# Swapping residues in a minibinder for a SMODS and SLOG-associating 2TM effector domain-containing protein

Target, from Bacteroidota: MTELDLWLDSYDDIYSDFDSRHYLKRRISEDFLYELRREMKYKEHNAEGLFLLLPQEQRDEESEKVIVSSLGDFFRRQFLFHQYKCRGKLRNGILTLLSGIMIILLNSWTDFPLSPSHVIVSIKALLEPAGWFLIWASFDFLFYDFTRLKNERDFYKLLSKIHIYFKSA

Starting binder: GLGKLLSKIITATNKIVDEEFDKFFKKMDKNPDASEGQHDANISEVVATTVEKVGKVVSELVAEWLKEEAAAAAAA

In silico complex, binder last:
């Protein structure tokens, strides 16, 4: 069983300093997520438990139930959000690729060797680079942008399945 | 007319894309430890398969549309 341990001074370490609302409504701290991501980097993809370590005198069972539920909901929502973004990026990449291919094929199909006008020649000269630009952009979407979003999706997918516990330090 | 053809092409393309994406994400979830090379190969595969299937359906829809237009022209 692979476990993650994270040391906290108080429950407030989980939440953003810029959000004074109650725990259920607070934004999760970027520092907390950064530390969590760093710990997961060393523990492979199969971590099953997350242990949040606090001094015994700061433990409160009622607050811990609320926080565990809040974190679980946050991780699930972030997973679904990033899955949506991944699907959108993959779709945009494929549609951009198809658009580029279509422009190049239509440009090739309308080649007439007899008496072409200056306007038609100029338009076709602009369409060829535009088609190739779209194909190039699609590869950036499919291999670079999508992979970045996939890594975020996978991070939150693991966290959405992880069991969260508090322990006394 | 042409508007009807374009609507059919868009609908069929969206269906194929959605189906291939469902397959791709299921495959990706089964192999969470895939290398960068395997990941790039999986992307290349879903792109190639999707382009191939869309190309076939568009060709079929255009052929059917041309047949309908020829029949309408002959009847006029």
């Amino acid at each position: 069983m692979t476990e993650l341990d994270l040391w906290l001074d108080s429950y407030d370490d989980i939440y953003s300093d810029f959000d004074s609302r109650h725990y259920l409504k607070r934004r999760i701290s970027e520092d907390f997520l950064y530390e969590l991501r760093r710990e997961m980097k060393y523990k492979e993809h199969n971590a099953e438990g997350l242990f949040l370590l606090l001094p015994q005198e700061q433990r409160d069972e009622e607050s811990e139930k609320v926080i565990v539920s809040s974190l679980g909901d946050f991780f699930r929502r972030q997973f679904l959000f990033h899955q949506y973004k991944c699907r959108g990026k993959l779709r945009n990449g494929i549609l951009t690729l198809l658009s580029g291919i279509m422009i190049i094929l239509l440009n090739s199909w309308t080649d007439f060797p007899l008496s072409p006008s200056h306007v038609i020649v100029s338009i076709k000269a602009l369409l060829e680079p535009a088609g190739w630009f779209l194909i190039w952009a699609s590869f950036d979407f499919l291999f670079y942008d999508f992979t970045r979003l996939k890594n975020e999706r996978d991070f939150y997918k693991l966290l959405s399945k992880i069991h969260i516990y508090f322990k006394s330090a | 007319g042409l508007g009807k053809l374009l609507s059919k092409i868009i609908t069929a393309t969206n269906k194929i894309v959605d189906e291939e994406f469902d397959k791709f994400f299921k495959k990706m979830d089964k192999n969470p430890d895939a290398s960068e090379g395997q990941h790039d190969a999986n992307i290349s595969e879903v792109v190639a398969t999707t382009v191939e299937k869309v190309g076939k359906v568009v060709s079929e829809l255009v052929a059917e549309w041309l047949k309908e237009e020829a029949a309408a022209a002959a009847a006029a």

The structures and the effects of each swap are computed, not measured.

## p.Asp40Asn

Q: Following p.Asp40Asn, how does predicted binding compare with the starting binder's?

A: It is better, making this variant the incumbent. Both side chains at this helix 2 position pack against target Phe143, and binder Phe25 now also reaches target Gln83. A neutral amide may suit an aromatic neighbour better than a negative charge does.

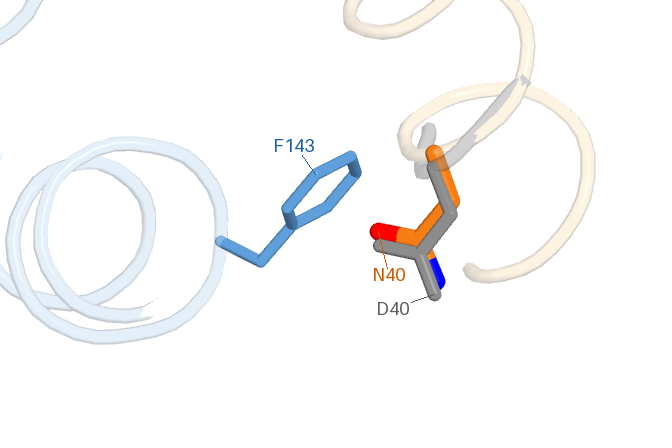
Close-up of p.Asp40Asn beside target Phe143, with the old side chain gray, the new one orange and the target blue. Throughout, dashed lines are the polar contacts of just the one model drawn; the text follows the consensus of the predictions, so the two can differ.

## p.Asn14Asp

Q: Does p.Asn14Asp strengthen the predicted hold on the target?

A: No, it stays roughly level, and the incumbent remains. On helix 1, a hydrogen bond to target Arg91 becomes a salt bridge. Any benefit may be offset as binder Phe25 loses target Leu90 and binder Asp29 nears the like-charged target Asp154.

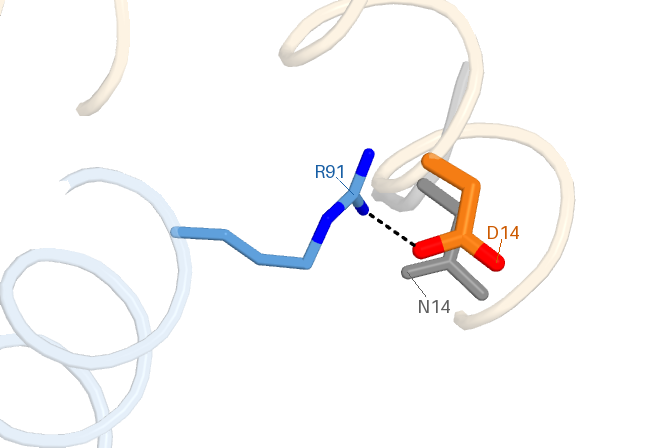
p.Asn14Asp beside target Arg91.

## p.Ile43Val/p.Thr50Ser/p.Val51Asp

Q: True or false: p.Ile43Val/p.Thr50Ser/p.Val51Asp is predicted to outperform the incumbent.

A: False, it falls far behind, with no reliable placement on the target. In the incumbent's helix 2, Ile43 meets target Leu142, Phe143 and Phe146, Thr50 meets target Ile94, and Val51 meets target Leu98. Trimming side chains while adding charge plausibly spoils this greasy surface.

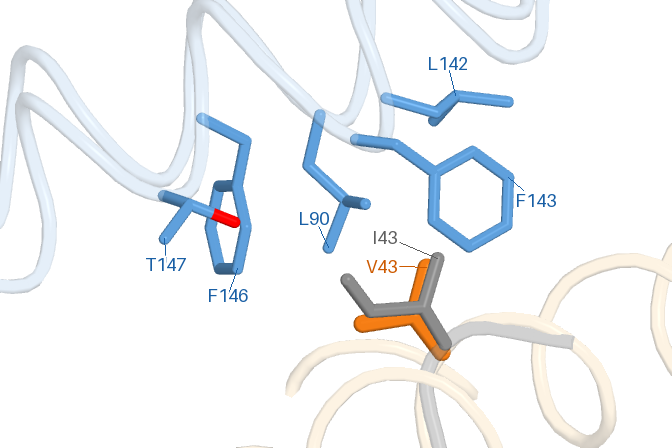
p.Ile43Val overlaid on the earlier pose, near target Leu142, Phe143 and Phe146.

## p.Asp18Gln/p.Phe25Ile/p.Thr50Met

Q: How does p.Asp18Gln/p.Phe25Ile/p.Thr50Met compare with the incumbent in predicted binding?

A: It is far worse, and its position is uncertain. Binder Asp18 had salt bridges to target Arg87 and Arg91, which glutamine cannot form. Binder Phe25 lay against target Gln83, Cys86, Arg87, Leu90 and Phe146, a spread isoleucine may not cover. Methionine could also crowd target Ile94.

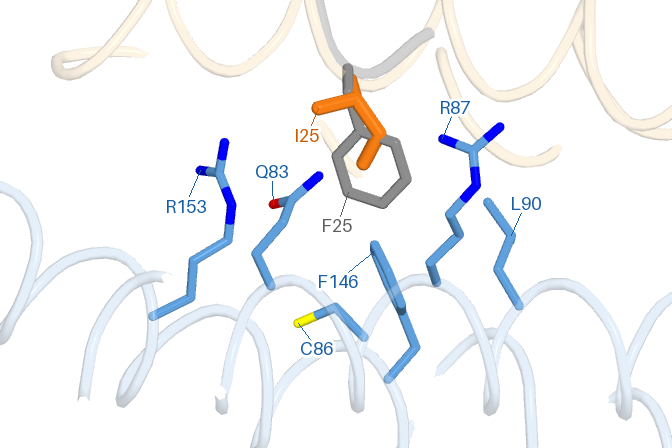
p.Phe25Ile overlaid on the earlier pose, near target Cys86, Arg87, Leu90 and Phe146.

## p.Asp29Tyr

Q: Does p.Asp29Tyr tighten predicted binding?

A: No, it weakens sharply, leaving no trustworthy pose. Asp29, on the binder's helix 1, forms salt bridges with target Arg153 and Lys157. Tyrosine removes that charge and adds bulk, and either could be responsible.

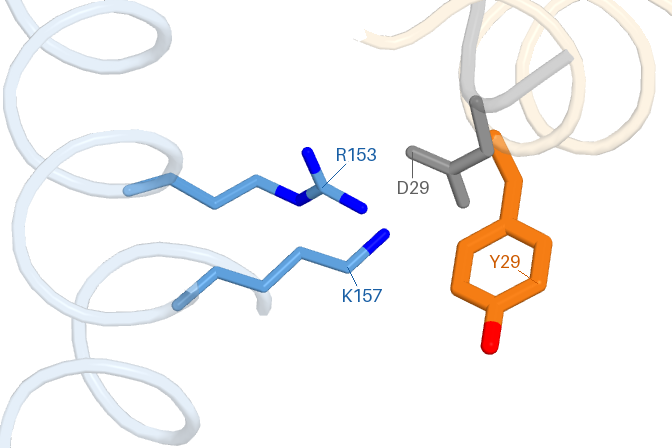
p.Asp29Tyr beside target Arg153 and Lys157.

## p.Asp29Gln

Q: True or false: p.Asp29Gln is expected to beat the incumbent.

A: False, it does far worse, again without a dependable pose. Glutamine is slimmer than tyrosine and can form hydrogen bonds, so the lost charge pairing with target Arg153 and Lys157 looks the likelier cause.

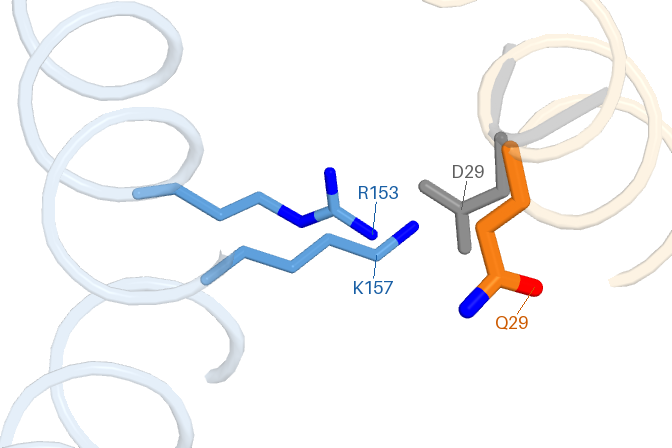
p.Asp29Gln overlaid on the earlier pose, near target Arg153 and Lys157.

## p.Asp29Glu/p.Ile43Leu/p.Val47Leu

Q: Following p.Asp29Glu/p.Ile43Leu/p.Val47Leu, how does modelled binding compare?

A: It is far worse than the incumbent's, and the docking is unresolved. Glutamate keeps the charge but lengthens the side chain. The leucines reshape helix 2, where binder Ile43 and Val47 share target Leu142. Exact fit may matter, though no swap can be blamed individually.

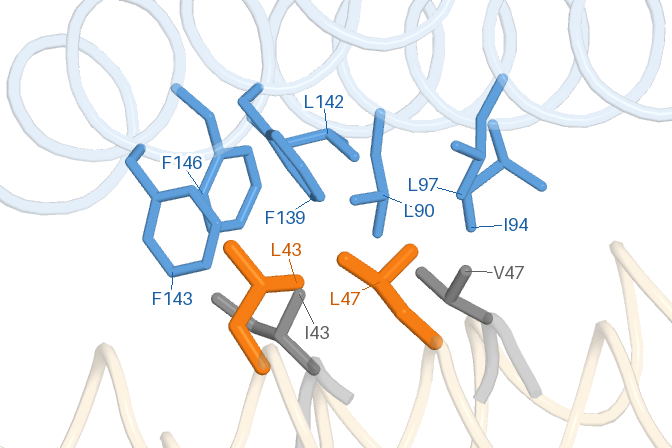
p.Ile43Leu/p.Val47Leu near target Ile94, Leu142, Phe143 and Phe146.

## p.His39Trp/p.Asn40Met/p.Val51Thr

Q: Does p.His39Trp/p.Asn40Met/p.Val51Thr strengthen the predicted grip?

A: No, it becomes much weaker. These helix 2 positions keep their packing: 39 against target Phe146 and Lys150, 40 against target Phe143, and 51 against target Leu98. However, binder His39's hydrogen bond to target Thr147 disappears, which may contribute, and binder Phe25 leaves target Gln83.

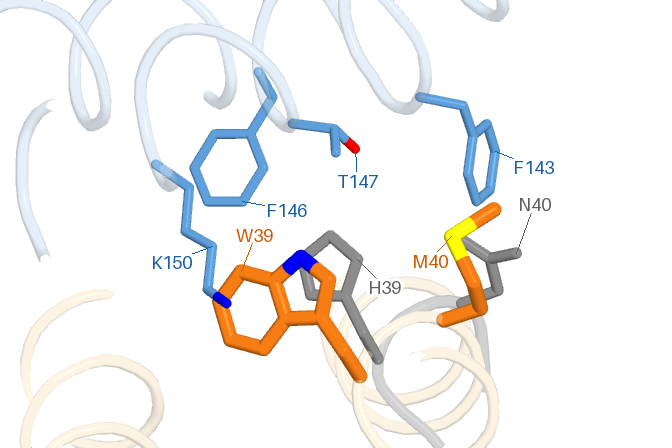
p.His39Trp/p.Asn40Met near target Phe143, Phe146, Thr147 and Lys150.

## p.Asp18Glu/p.Phe25Leu/p.Val47Ser

Q: True or false: p.Asp18Glu/p.Phe25Leu/p.Val47Ser is predicted to outdo the incumbent.

A: False, it trails badly and finds no convincing pose. The acid facing target Arg87 and Arg91 grows longer, binder Phe25 loses its broad ring, and a small polar serine replaces the valine against target Ile94 and Leu142. Any of these could loosen the fit.

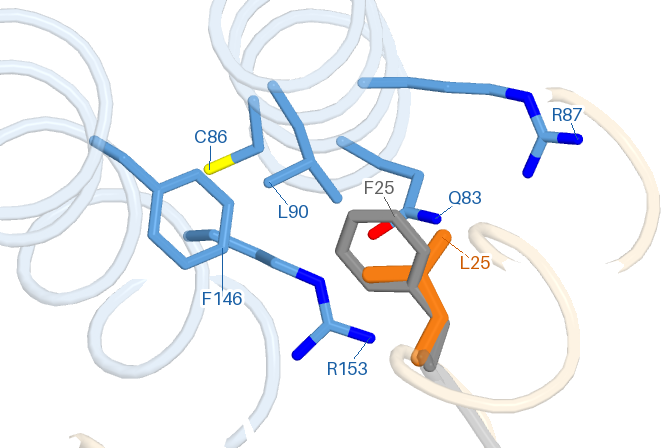
p.Phe25Leu overlaid on the earlier pose, near target Cys86, Arg87, Leu90 and Phe146.

## p.Phe24Tyr

Q: How does p.Phe24Tyr compare with the incumbent in predicted binding?

A: It is worse. This helix 1 ring keeps target Phe146 but trades target Leu90 for Lys150, perhaps because the hydroxyl prefers polar surroundings. Binder Phe21 loses target Arg91 and Ile94, and new packing by binder Thr13 and Val17 apparently fails to compensate.

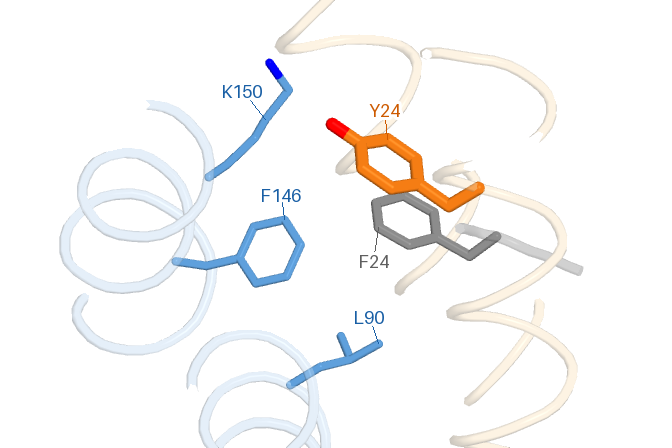
p.Phe24Tyr near target Leu90, Phe146 and Lys150.

## p.Asp18Glu/p.Asp29Arg/p.Val47Phe

Q: Does p.Asp18Glu/p.Asp29Arg/p.Val47Phe improve predicted binding?

A: No, it drops steeply, and the placement is unreliable. Arginine would bring positive charge toward target Arg153 and Lys157, inviting repulsion. Phenylalanine may crowd target Ile94 and Leu142, while glutamate may alter the pairing with target Arg87 and Arg91.

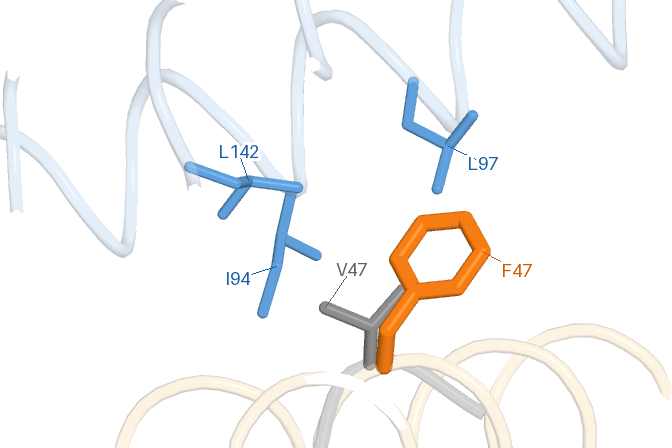
p.Val47Phe overlaid on the earlier pose, near target Ile94, Leu97 and Leu142.

## p.Asn14Ser/p.Met28Trp/p.His39Glu

Q: True or false: p.Asn14Ser/p.Met28Trp/p.His39Glu is expected to surpass the incumbent.

A: False, it falls far short. Binder Trp28 adds target Phe146 to methionine's partners, Lys150 and Arg153, and binder Glu39 forms a salt bridge with target Lys150. But position 39 loses target Phe146 and Thr147, binder Ser14 drops the hydrogen bond to target Arg91, and binder Asp18 releases target Arg87. The losses seem to dominate.

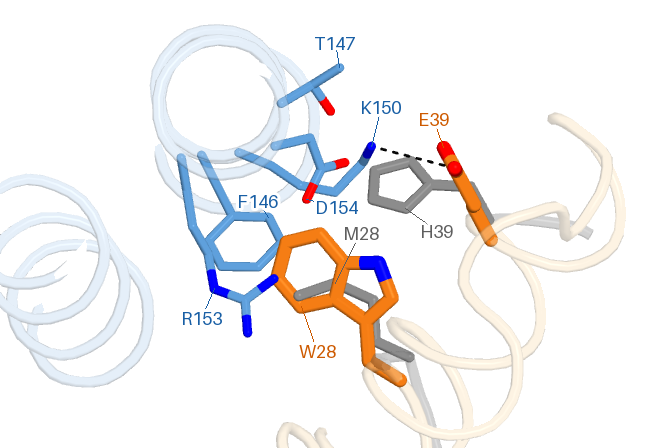
p.Met28Trp/p.His39Glu near target Phe146, Thr147, Lys150 and Arg153.

## p.His39Phe

Q: Following p.His39Phe, how does predicted binding compare with the incumbent's?

A: It is far worse. Phenylalanine touches target Thr147 and Lys150 but cannot make histidine's hydrogen bond, and it loses target Phe146. Helix 1 contacts shift too, with binder Asn14 and Phe21 leaving target Arg91. Every replacement of binder His39 loses the Thr147 bond, suggesting that it helps position the binder.

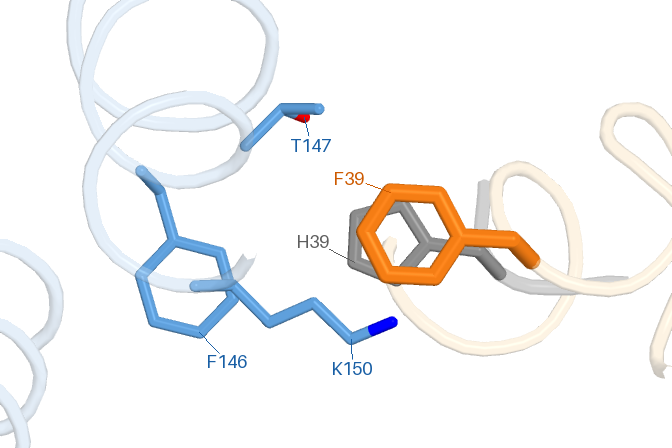
p.His39Phe near target Phe146, Thr147 and Lys150.

## p.Phe21Thr

Q: Does p.Phe21Thr strengthen the predicted hold?

A: Yes, and it becomes the incumbent, still carrying p.Asp40Asn. On helix 1, threonine only grazes target Arg87, Leu90, Arg91 and Ile94, where phenylalanine packed. Binder Val17 now meets target Arg91, Ile94 and Leu95, although binder Asp18 loses target Arg87. Removing the ring may let the helix settle more comfortably.

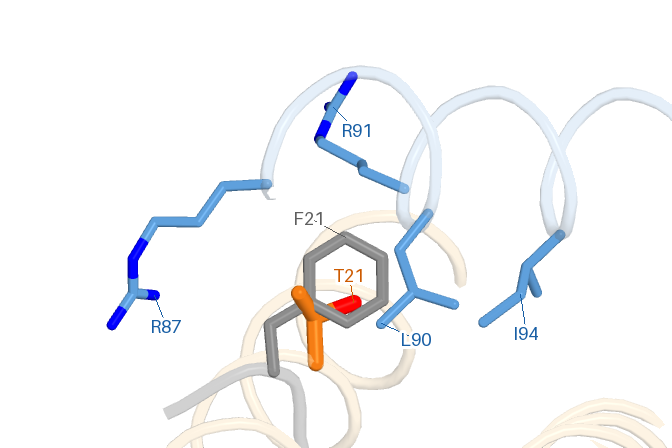
p.Phe21Thr near target Arg87, Leu90, Arg91 and Ile94.

## p.Val17Met/p.Phe24Val/p.Phe25Leu

Q: True or false: p.Val17Met/p.Phe24Val/p.Phe25Leu is predicted to outperform the incumbent.

A: False, it does far worse. Binder Met17 and Val24 keep their predecessors' partners, but binder Leu25 retains only target Arg87, losing Cys86, Leu90 and Phe146. Removing neighbouring rings probably thins the packing of helix 1.

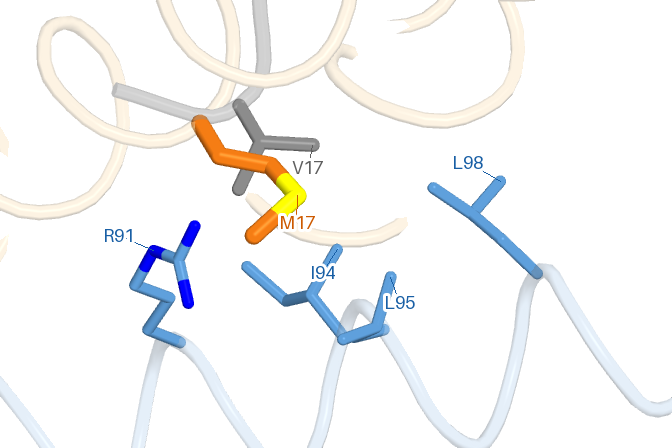
p.Val17Met near target Arg91, Ile94, Leu95 and Leu98.

## p.Thr21Ile/p.Met28Thr/p.Val46Phe

Q: How does p.Thr21Ile/p.Met28Thr/p.Val46Phe compare with the incumbent in predicted binding?

A: It is better, and all three swaps are kept. Binder Ile21 packs against target Arg87, Leu90 and Arg91, and binder Thr28 preserves methionine's contact with target Lys150. On helix 2, Phe46 reaches target Leu90 and Ile94, where valine had no stable contact. Fuller hydrophobic packing may outweigh binder Val17's loss of target Arg91 and Leu95, but the credit cannot be divided.

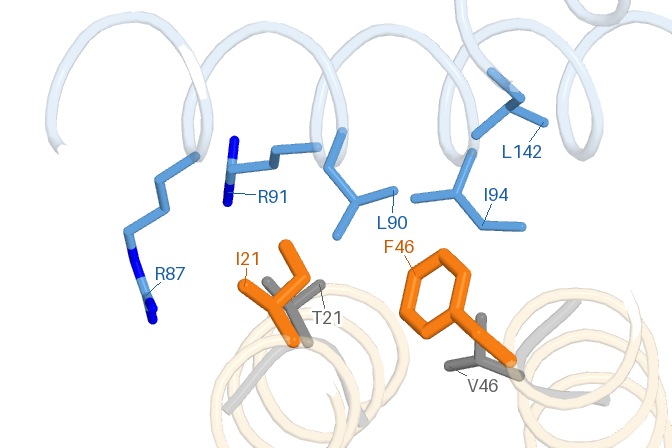
p.Thr21Ile/p.Val46Phe near target Arg87, Leu90, Arg91 and Ile94.

## What this target wants

The best design carries p.Phe21Ile/p.Met28Thr/p.Asp40Asn/p.Val46Phe. It has a confidently modelled interface and is predicted to bind far better than the starting binder.

Final binder: GLGKLLSKIITATNKIVDEEIDKFFKKTDKNPDASEGQHNANISEFVATTVEKVGKVVSELVAEWLKEEAAAAAAA

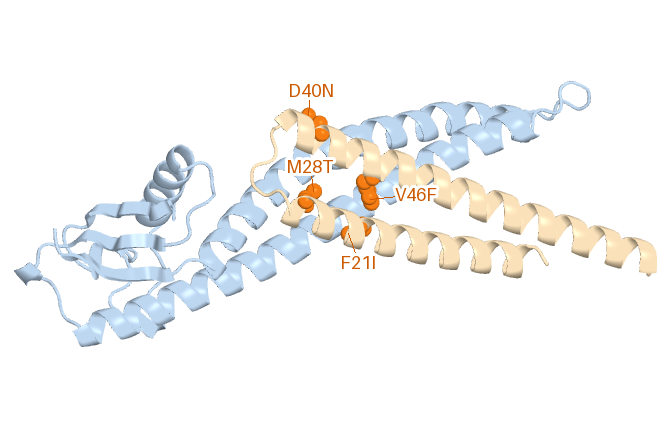
The final complex, with the target pale blue, the binder pale orange and the changed side chains as orange spheres.

On the binder's helix 1, the predictions favor acids facing the target's basic residues: Asp29 for Arg153 and Lys157, Asp18 for Arg91, and the untested Asp22 for Arg87. Between them, they favor phenylalanines at 24 and 25 against target Phe146, and a smaller branched side chain at 21. Position 14 accepts asparagine or aspartate.

On helix 2, they favor His39 for its hydrogen bond to target Thr147 and neutral Asn40 beside target Phe143. Binder Ile43, Phe46, Val47, Thr50 and Val51 supply a largely nonpolar face for the target's hydrophobic surface, though these were only changed in combinations.

The predictions argue most directly against removing the charge at binder position 29, swapping His39 for phenylalanine, or adding a hydroxyl to Phe24. More tentatively, they discourage shrinking Phe25 or putting serine or aspartate into helix 2's hydrophobic face.